A tryptophan marks this site on a Bacillaceae globin-sensor domain-containing protein. It lies in a hydrophobic pocket between helices, with charged residues and loops around the rim. The binder is a nanobody that reaches in with its long CDR3.

Target sequence: MSNTLEQEKIGELVDRFYSKLIKDSYYSAMFAERGVDIELLKSRQRSFISRLVTDDSPADDEKNVKQVNERHPFQTTPERAGIWMRTMEETINEMEIEDSIKLNLVEKIRKLMNHLINK

Starting nanobody: QVQLQESGGGLVQAGGSLRLSCAASGNTSNIQGMGWYRQAPGKERELVASISSRGITNYADSVKGRFTISRDNAKNTVYLQMNSLKPEDTAVYYCAAYALDDNPYYGFFGIPETYWGQGTQVTVSS

The structures here are computed, and every effect on binding is a prediction rather than a measurement. Numbering runs sequentially along each chain, not by an antibody scheme.

At the start, binder Phe108 and Phe109 both lie against that tryptophan, target Trp84, while binder Tyr105 and Tyr106 cover neighbouring hydrophobic surface. CDR1, CDR2 and the framework meet the target's rim from Glu33 to Asp37. Each candidate is built on, and compared with, the best design so far, which I call the baseline.

## Candidate 1: D101S

Binder Asp101, in CDR3, forms a salt bridge with target Arg71. Next to the baseline, the D101S variant is predicted to bind the target better. The bridge is gone, but the Ser101 backbone hydrogen-bonds to target Arg44, and binder Tyr106 settles against target His72. A small neutral residue may let the loop seat more comfortably. D101S is carried forward.

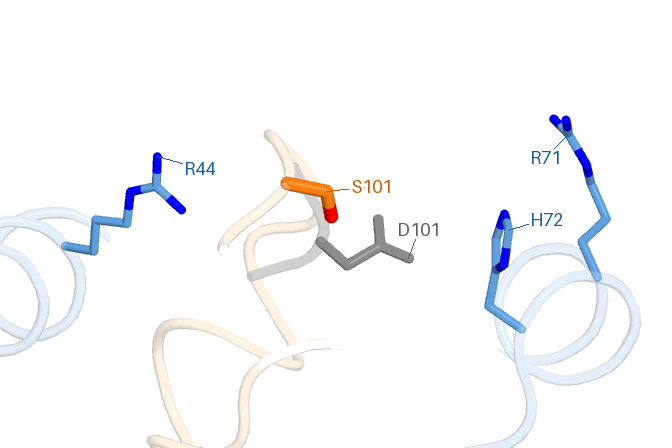
D101S with target Arg44, Arg71 and His72, showing the old side chain in gray, the new one in orange and target residues in blue. Here and below, any dashes link polar atoms that lie close in one sampled model; the text counts only contacts that most of the models share.

## Candidate 2: S50R

Binder Ser50, in CDR2, hydrogen-bonds to the backbone of target Glu33. According to the structural model, S50R decreases binding. Arginine keeps that bond and leans on Glu33 without forming a salt bridge, while binder Leu47 loses contact with Glu33 and binder Tyr106 with target His72. The long side chain probably crowds this edge, and serine stays.

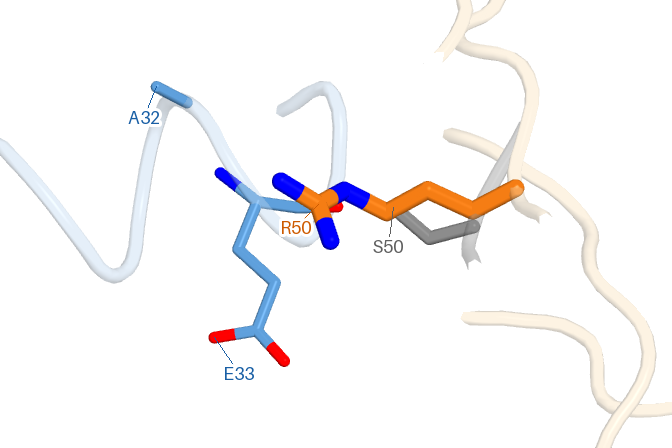
S50R beside target Ala32 and Glu33.

## Candidate 3: G107F

Binder Gly107, in CDR3, only grazes target Leu41 and Arg44. With G107F in place, predicted binding falls. The new ring rests on target Arg44 and Phe48, but binder Tyr106 comes away from target His72. I suspect the loop needs glycine's compactness or flexibility more than the added contact. Gly107 is retained.

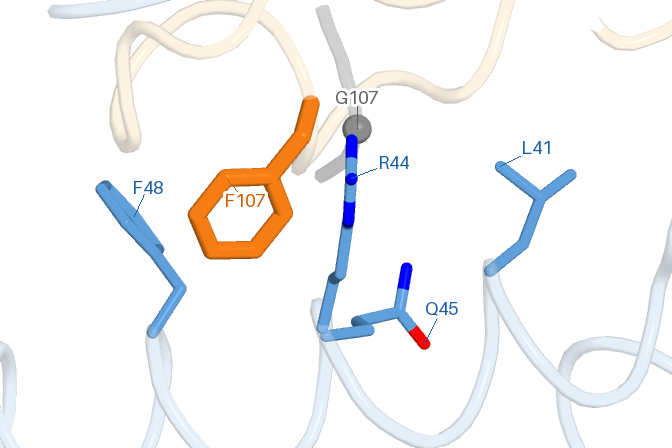
G107F with target Leu41, Arg44, Gln45 and Phe48.

## Candidate 4: S101Y

Binder Ser101 holds target Arg44 through a backbone hydrogen bond. In the S101Y variant, modelled recognition of the target is poorer. The bond survives and the ring adds contact with target His72, so the contacts do not explain the loss. A preference for a small neutral residue would fit the results for both aspartate and tyrosine. The baseline keeps serine.

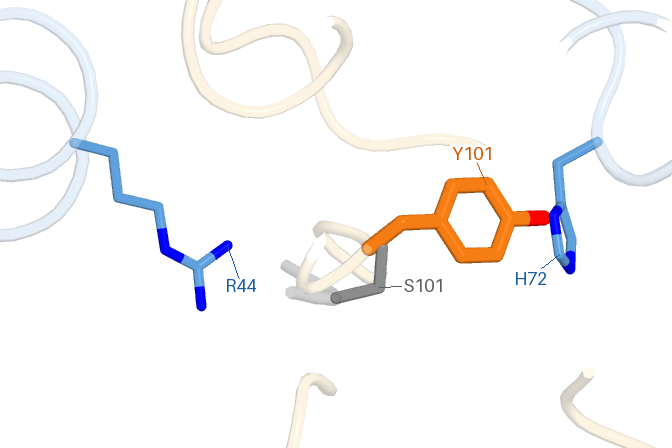
S101Y with target Arg44 and His72.

## Candidate 5: Y98P+Y105I

In the binder's CDR3, Tyr98 lies against target Arg34, and Tyr105 against target Phe48, Val65, Val68 and Leu112. The binder is modified through Y98P+Y105I, and its predicted affinity falls sharply.

Pro98 scarcely reaches Arg34, whereas Ile105 still finds target Phe48, Asn64, Val65 and Leu116. Binder Gln32 and Tyr37 lose their hydrogen bonds to the rim, and binder Leu100 leaves target Leu41. Proline may distort the base of CDR3, though the pair does not separate the two effects. Neither replacement is kept.

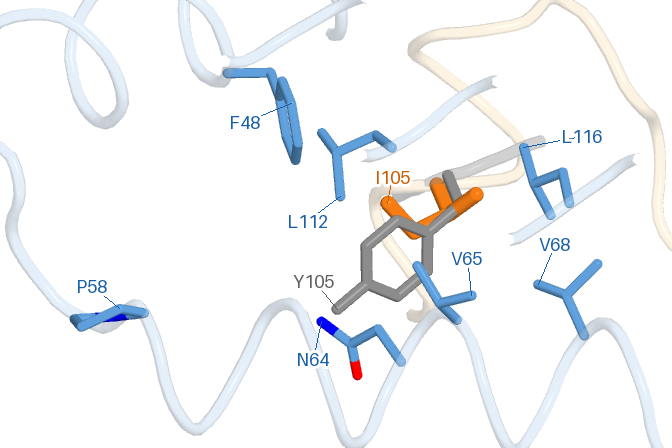
Y105I with target Phe48, Pro58, Asn64, Val65, Val68, Leu112 and Leu116.

## Candidate 6: Y98K

Here binder Tyr98, which rests on target Arg34, is replaced alone. Next to the baseline, the Y98K variant is predicted to bind far worse. The model finds no reliable arrangement for the complex, so there are no new contacts to interpret. Exchanging a ring for a positive charge beside an arginine is plausibly unfavorable. The baseline stands.

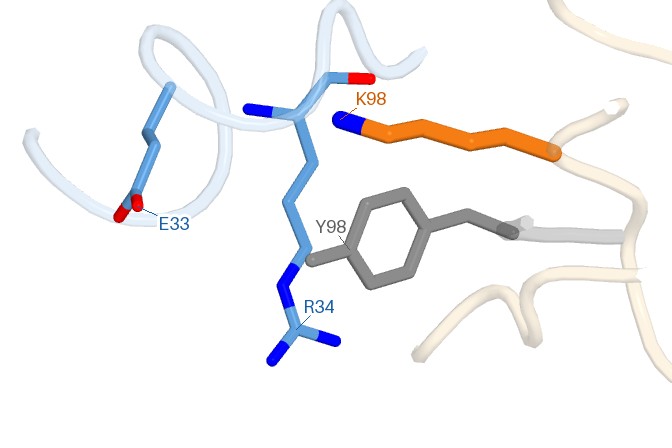
Y98K with target Glu33 and Arg34.

## Candidate 7: S53R+Y98H

Binder Ser53, in CDR2, makes no consistent contact with the target, while binder Tyr98 touches target Arg34. According to the structural model, S53R+Y98H increases binding. Arg53 also has no lasting partner, and His98 takes over the contact with Arg34, which leaves the gain unexplained. Histidine preserves a flat ring that lysine and proline lack, which may be why it is accommodated, but neither replacement can be credited alone. Both enter the baseline.

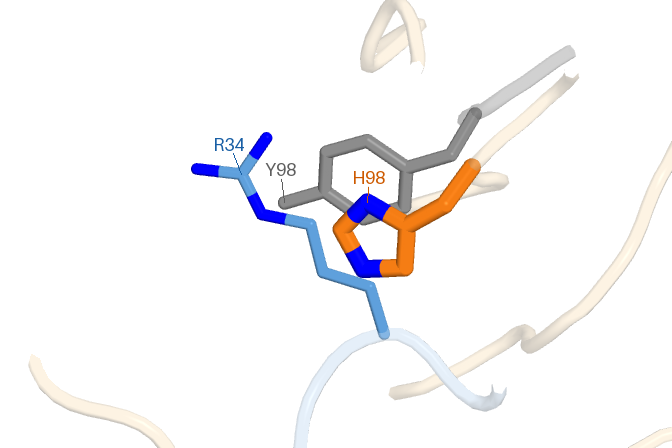
Y98H beside target Arg34.

## Candidate 8: Y105V

In this baseline, binder Tyr105 touches target Phe48, Pro58, Val65, Val68 and Leu112 and hydrogen-bonds to Asn64. With Y105V in place, predicted binding rises.

Valine gives up the hydrogen bond and sits against target Phe48, Asp61, Val65 and Leu112. Binder Phe109 now reaches target Ile109 and binder Arg54 forms a salt bridge with target Asp37, although binder Tyr106 loses its packing against target His72. A compact hydrophobic residue probably lets its neighbours fit better. That also casts suspicion on proline in Y98P+Y105I, without clearing isoleucine. Y105V is carried forward.

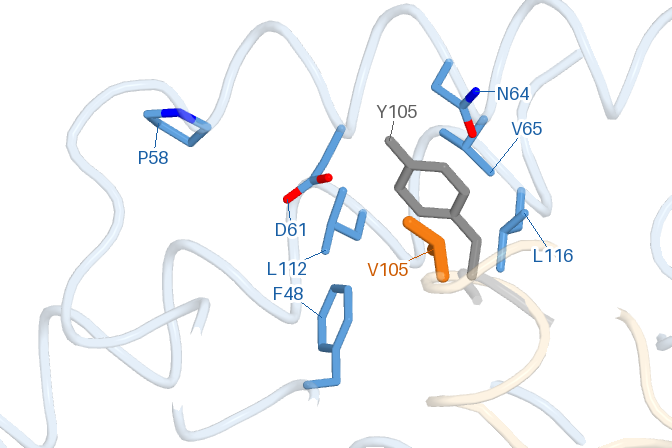
Y105V with target Phe48, Pro58, Asp61, Asn64, Val65, Leu112 and Leu116.

## Candidate 9: F109Y

Binder Phe109 sits among target Phe74, Trp84, Ile109, Leu112, Met113 and Leu116, its backbone hydrogen-bonded to Trp84. In the F109Y variant, predicted recognition is poorer.

Tyrosine adds hydrogen bonds to target Tyr27 and Thr76 but loses Ile109 and Leu112. Nearby packing shifts, with both gains and losses, and binder Arg54 loses its salt bridge. Accommodating the hydroxyl seems to pull the ring from its hydrophobic seat, so phenylalanine stays.

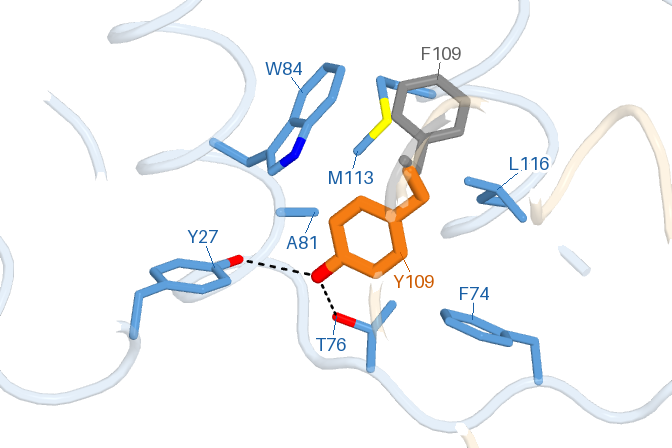
F109Y with target Tyr27, Phe74, Thr76, Ala81, Trp84, Met113 and Leu116.

## Candidate 10: S50N

Binder Ser50 now only brushes target Glu33. The binder is modified through S50N, and its computed affinity holds about steady. Asparagine hydrogen-bonds to the Glu33 backbone, perhaps merely replacing a bond to water. The position appears to tolerate a modest polar residue better than it does arginine. The baseline keeps Ser50.

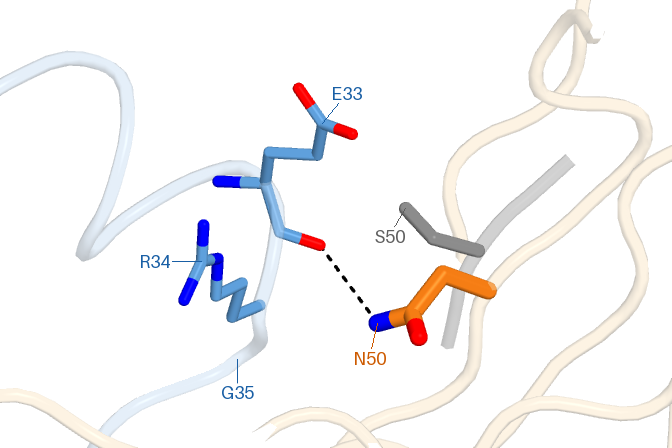
S50N with target Glu33, Arg34 and Gly35.

## Candidate 11: S52P+N103P

Binder Ser52, in CDR2, lies against target Gly35, and binder Asn103, in CDR3, hydrogen-bonds to target Asn64. Next to the baseline, the S52P+N103P variant is expected to bind much worse.

Pro52 still touches Gly35, while Pro103 trades the hydrogen bond for contact with target Val68. Binder Leu100 gains a backbone bond to target Arg44, but binder Val105 slides from target Leu112 to Leu116, and binder Tyr106 loses target Asn69 and Leu116. This suggests a reshaped CDR3, although either proline could contribute. Both are dropped.

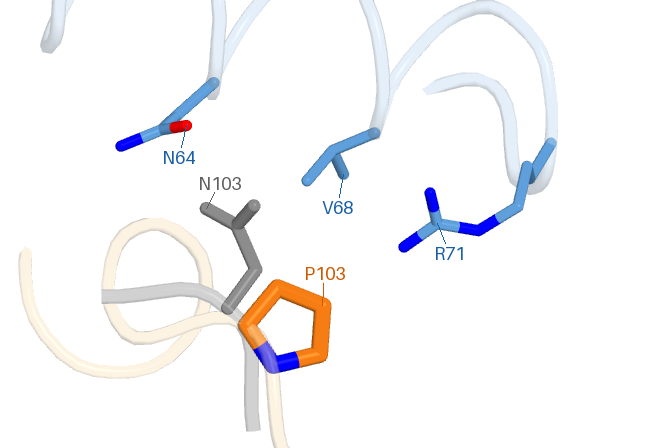
N103P with target Asn64, Val68 and Arg71.

## Candidate 12: E113P

Binder Glu113, late in CDR3, makes only glancing contact with target His72 and Gln75. According to the structural model, E113P greatly decreases binding. No dependable bound structure emerges. In the baseline, the flanking binder residues Pro112 and Thr114 make backbone hydrogen bonds to target Arg34 and Gln75 respectively, and a second consecutive proline may upset that geometry. Glu113 stays.

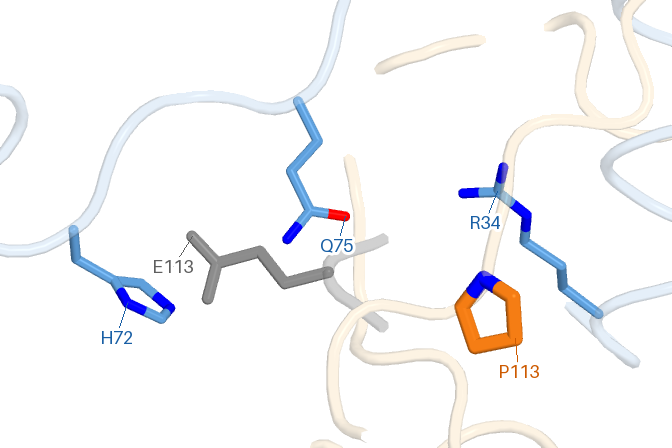
E113P, superimposed on the earlier design's pose, with target Arg34, His72 and Gln75.

## Candidate 13: G33M

Binder Gly33, in CDR1, shares a backbone-to-backbone hydrogen bond with target Arg34. With G33M in place, predicted binding falls steeply. Methionine touches target Arg34 and Gly35, but the hydrogen bond disappears, probably because the side chain holds the two backbones apart. Glycine is retained.

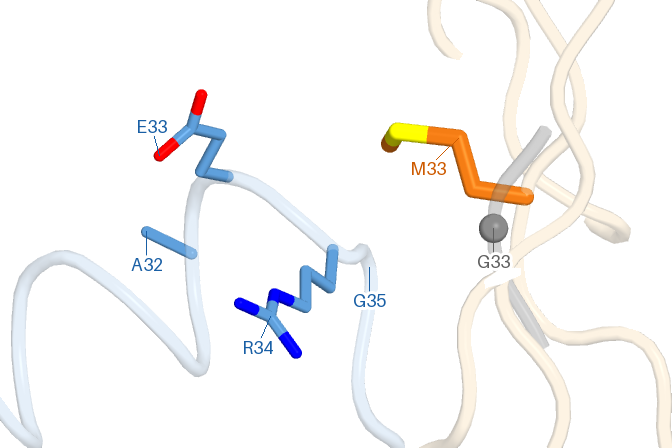
G33M with target Ala32, Glu33, Arg34 and Gly35.

## Candidate 14: G33P

This replacement again concerns binder Gly33, with its main-chain bond to target Arg34. In the G33P variant, modelled recognition is far poorer, and the binder cannot be placed with confidence. Proline adds bulk, restricts the backbone and lacks an amide hydrogen. Like methionine, it probably prevents the close approach that glycine allows. The baseline is unchanged.

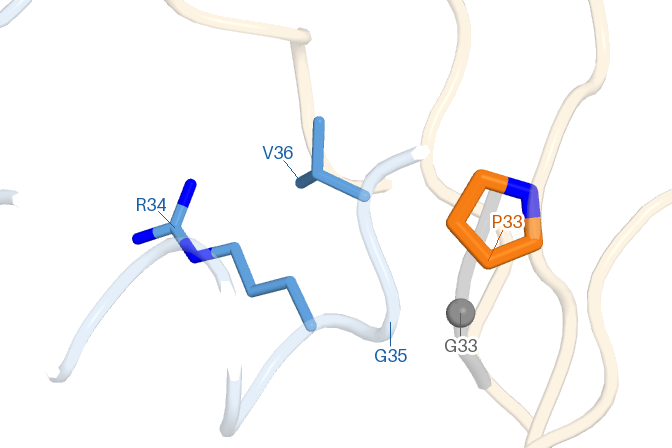
G33P with target Arg34, Gly35 and Val36.

## Candidate 15: F108W

Binder Phe108 nestles among target Gln45, Phe48, Ile49, Trp84, Met88 and Ile109, with a backbone hydrogen bond to Gln45. The binder is modified through F108W, and its predicted affinity drops a long way.

Tryptophan picks up target Leu112 but loses Gln45, Ile49 and Met88, including the hydrogen bond. Binder Pro104 and Val105 both lift off target Phe48. The larger ring apparently cannot fit the same recess and displaces the loop, so Phe108 stays.

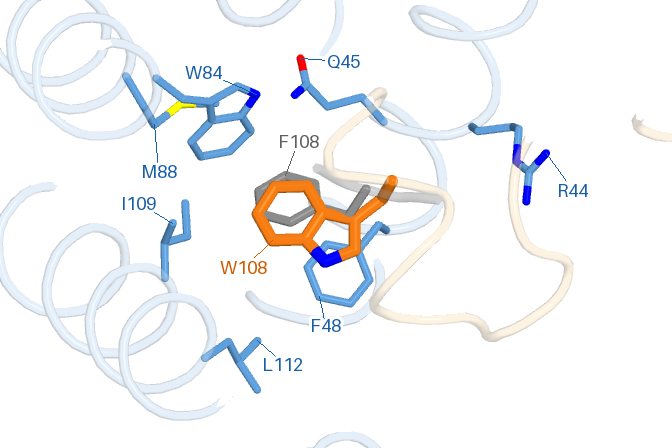
F108W with target Arg44, Gln45, Phe48, Trp84, Met88, Ile109 and Leu112.

## Candidate 16: F109R

Binder Phe109 fills the adjoining space, from target Phe74 and Trp84 across to the helix bearing Leu112. Next to the baseline, the F109R variant is predicted to bind far worse.

Arginine keeps target Phe74, Trp84 and Met113 but loses Ile109, Leu112 and Leu116. Binder Pro104 and Val105 leave target Phe48, and binder Tyr106 loses its bond to the backbone of target His72. Burying a charge here probably costs even more than accommodating tyrosine's hydroxyl. The replacement is not kept.

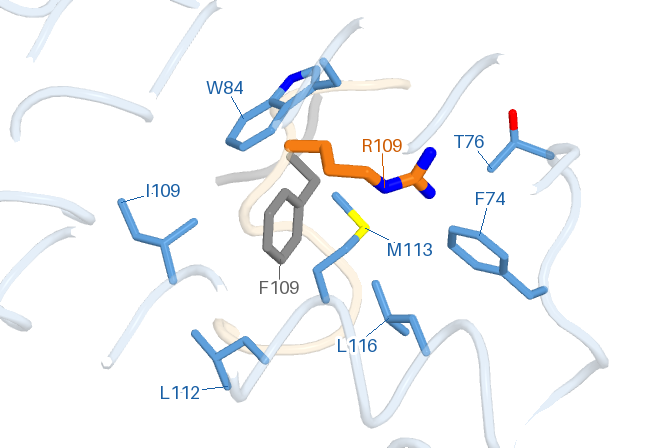
F109R with target Phe74, Thr76, Trp84, Ile109, Leu112, Met113 and Leu116.

## What the target wants

The best design overall carries S53R+Y98H+D101S+Y105V. It is predicted to bind far better than the starting nanobody, and its interface is modelled with confidence.

Final sequence: QVQLQESGGGLVQAGGSLRLSCAASGNTSNIQGMGWYRQAPGKERELVASISRRGITNYADSVKGRFTISRDNAKNTVYLQMNSLKPEDTAVYYCAAHALSDNPVYGFFGIPETYWGQGTQVTVSS

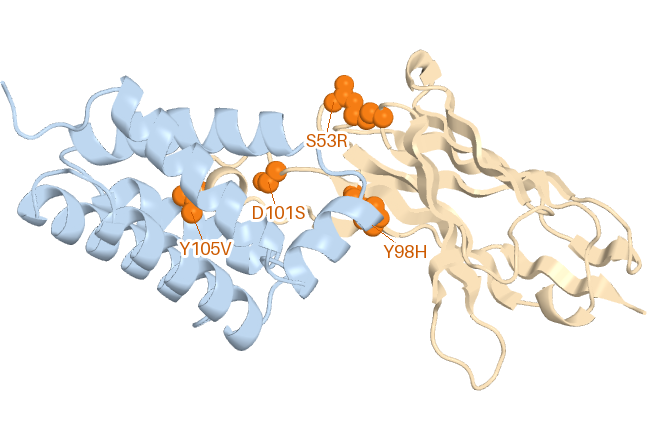
The whole final complex, with the target in pale blue, the binder in pale orange and side chains that differ from the start as orange spheres.

The predictions favor phenylalanine at binder positions 108 and 109, filling the pocket around target Trp84. Beside them they prefer a compact hydrophobic valine at 105, glycine at 107 and a small neutral serine at 101. Binder Tyr106, never replaced, ties this core to the target's His72 to Phe74 loop through packing and hydrogen bonds.

At the rim, the models favor glycine at binder position 33, allowing a backbone bond to target Arg34, and a flat ring at 98 to lie against the same arginine. Histidine there is supported only in company with binder Arg53. Position 50 accepts serine or asparagine about equally.

The predictions argue against extra bulk at binder positions 33, 50, 101, 107 and 108, a hydroxyl or positive charge at 109, and lysine at 98. Every candidate with a new proline is modelled as far worse, though some carry a second replacement. An added hydrogen bond or contact is not enough in itself: the favored designs keep both phenylalanines seated and preserve the backbone hydrogen bonds around them.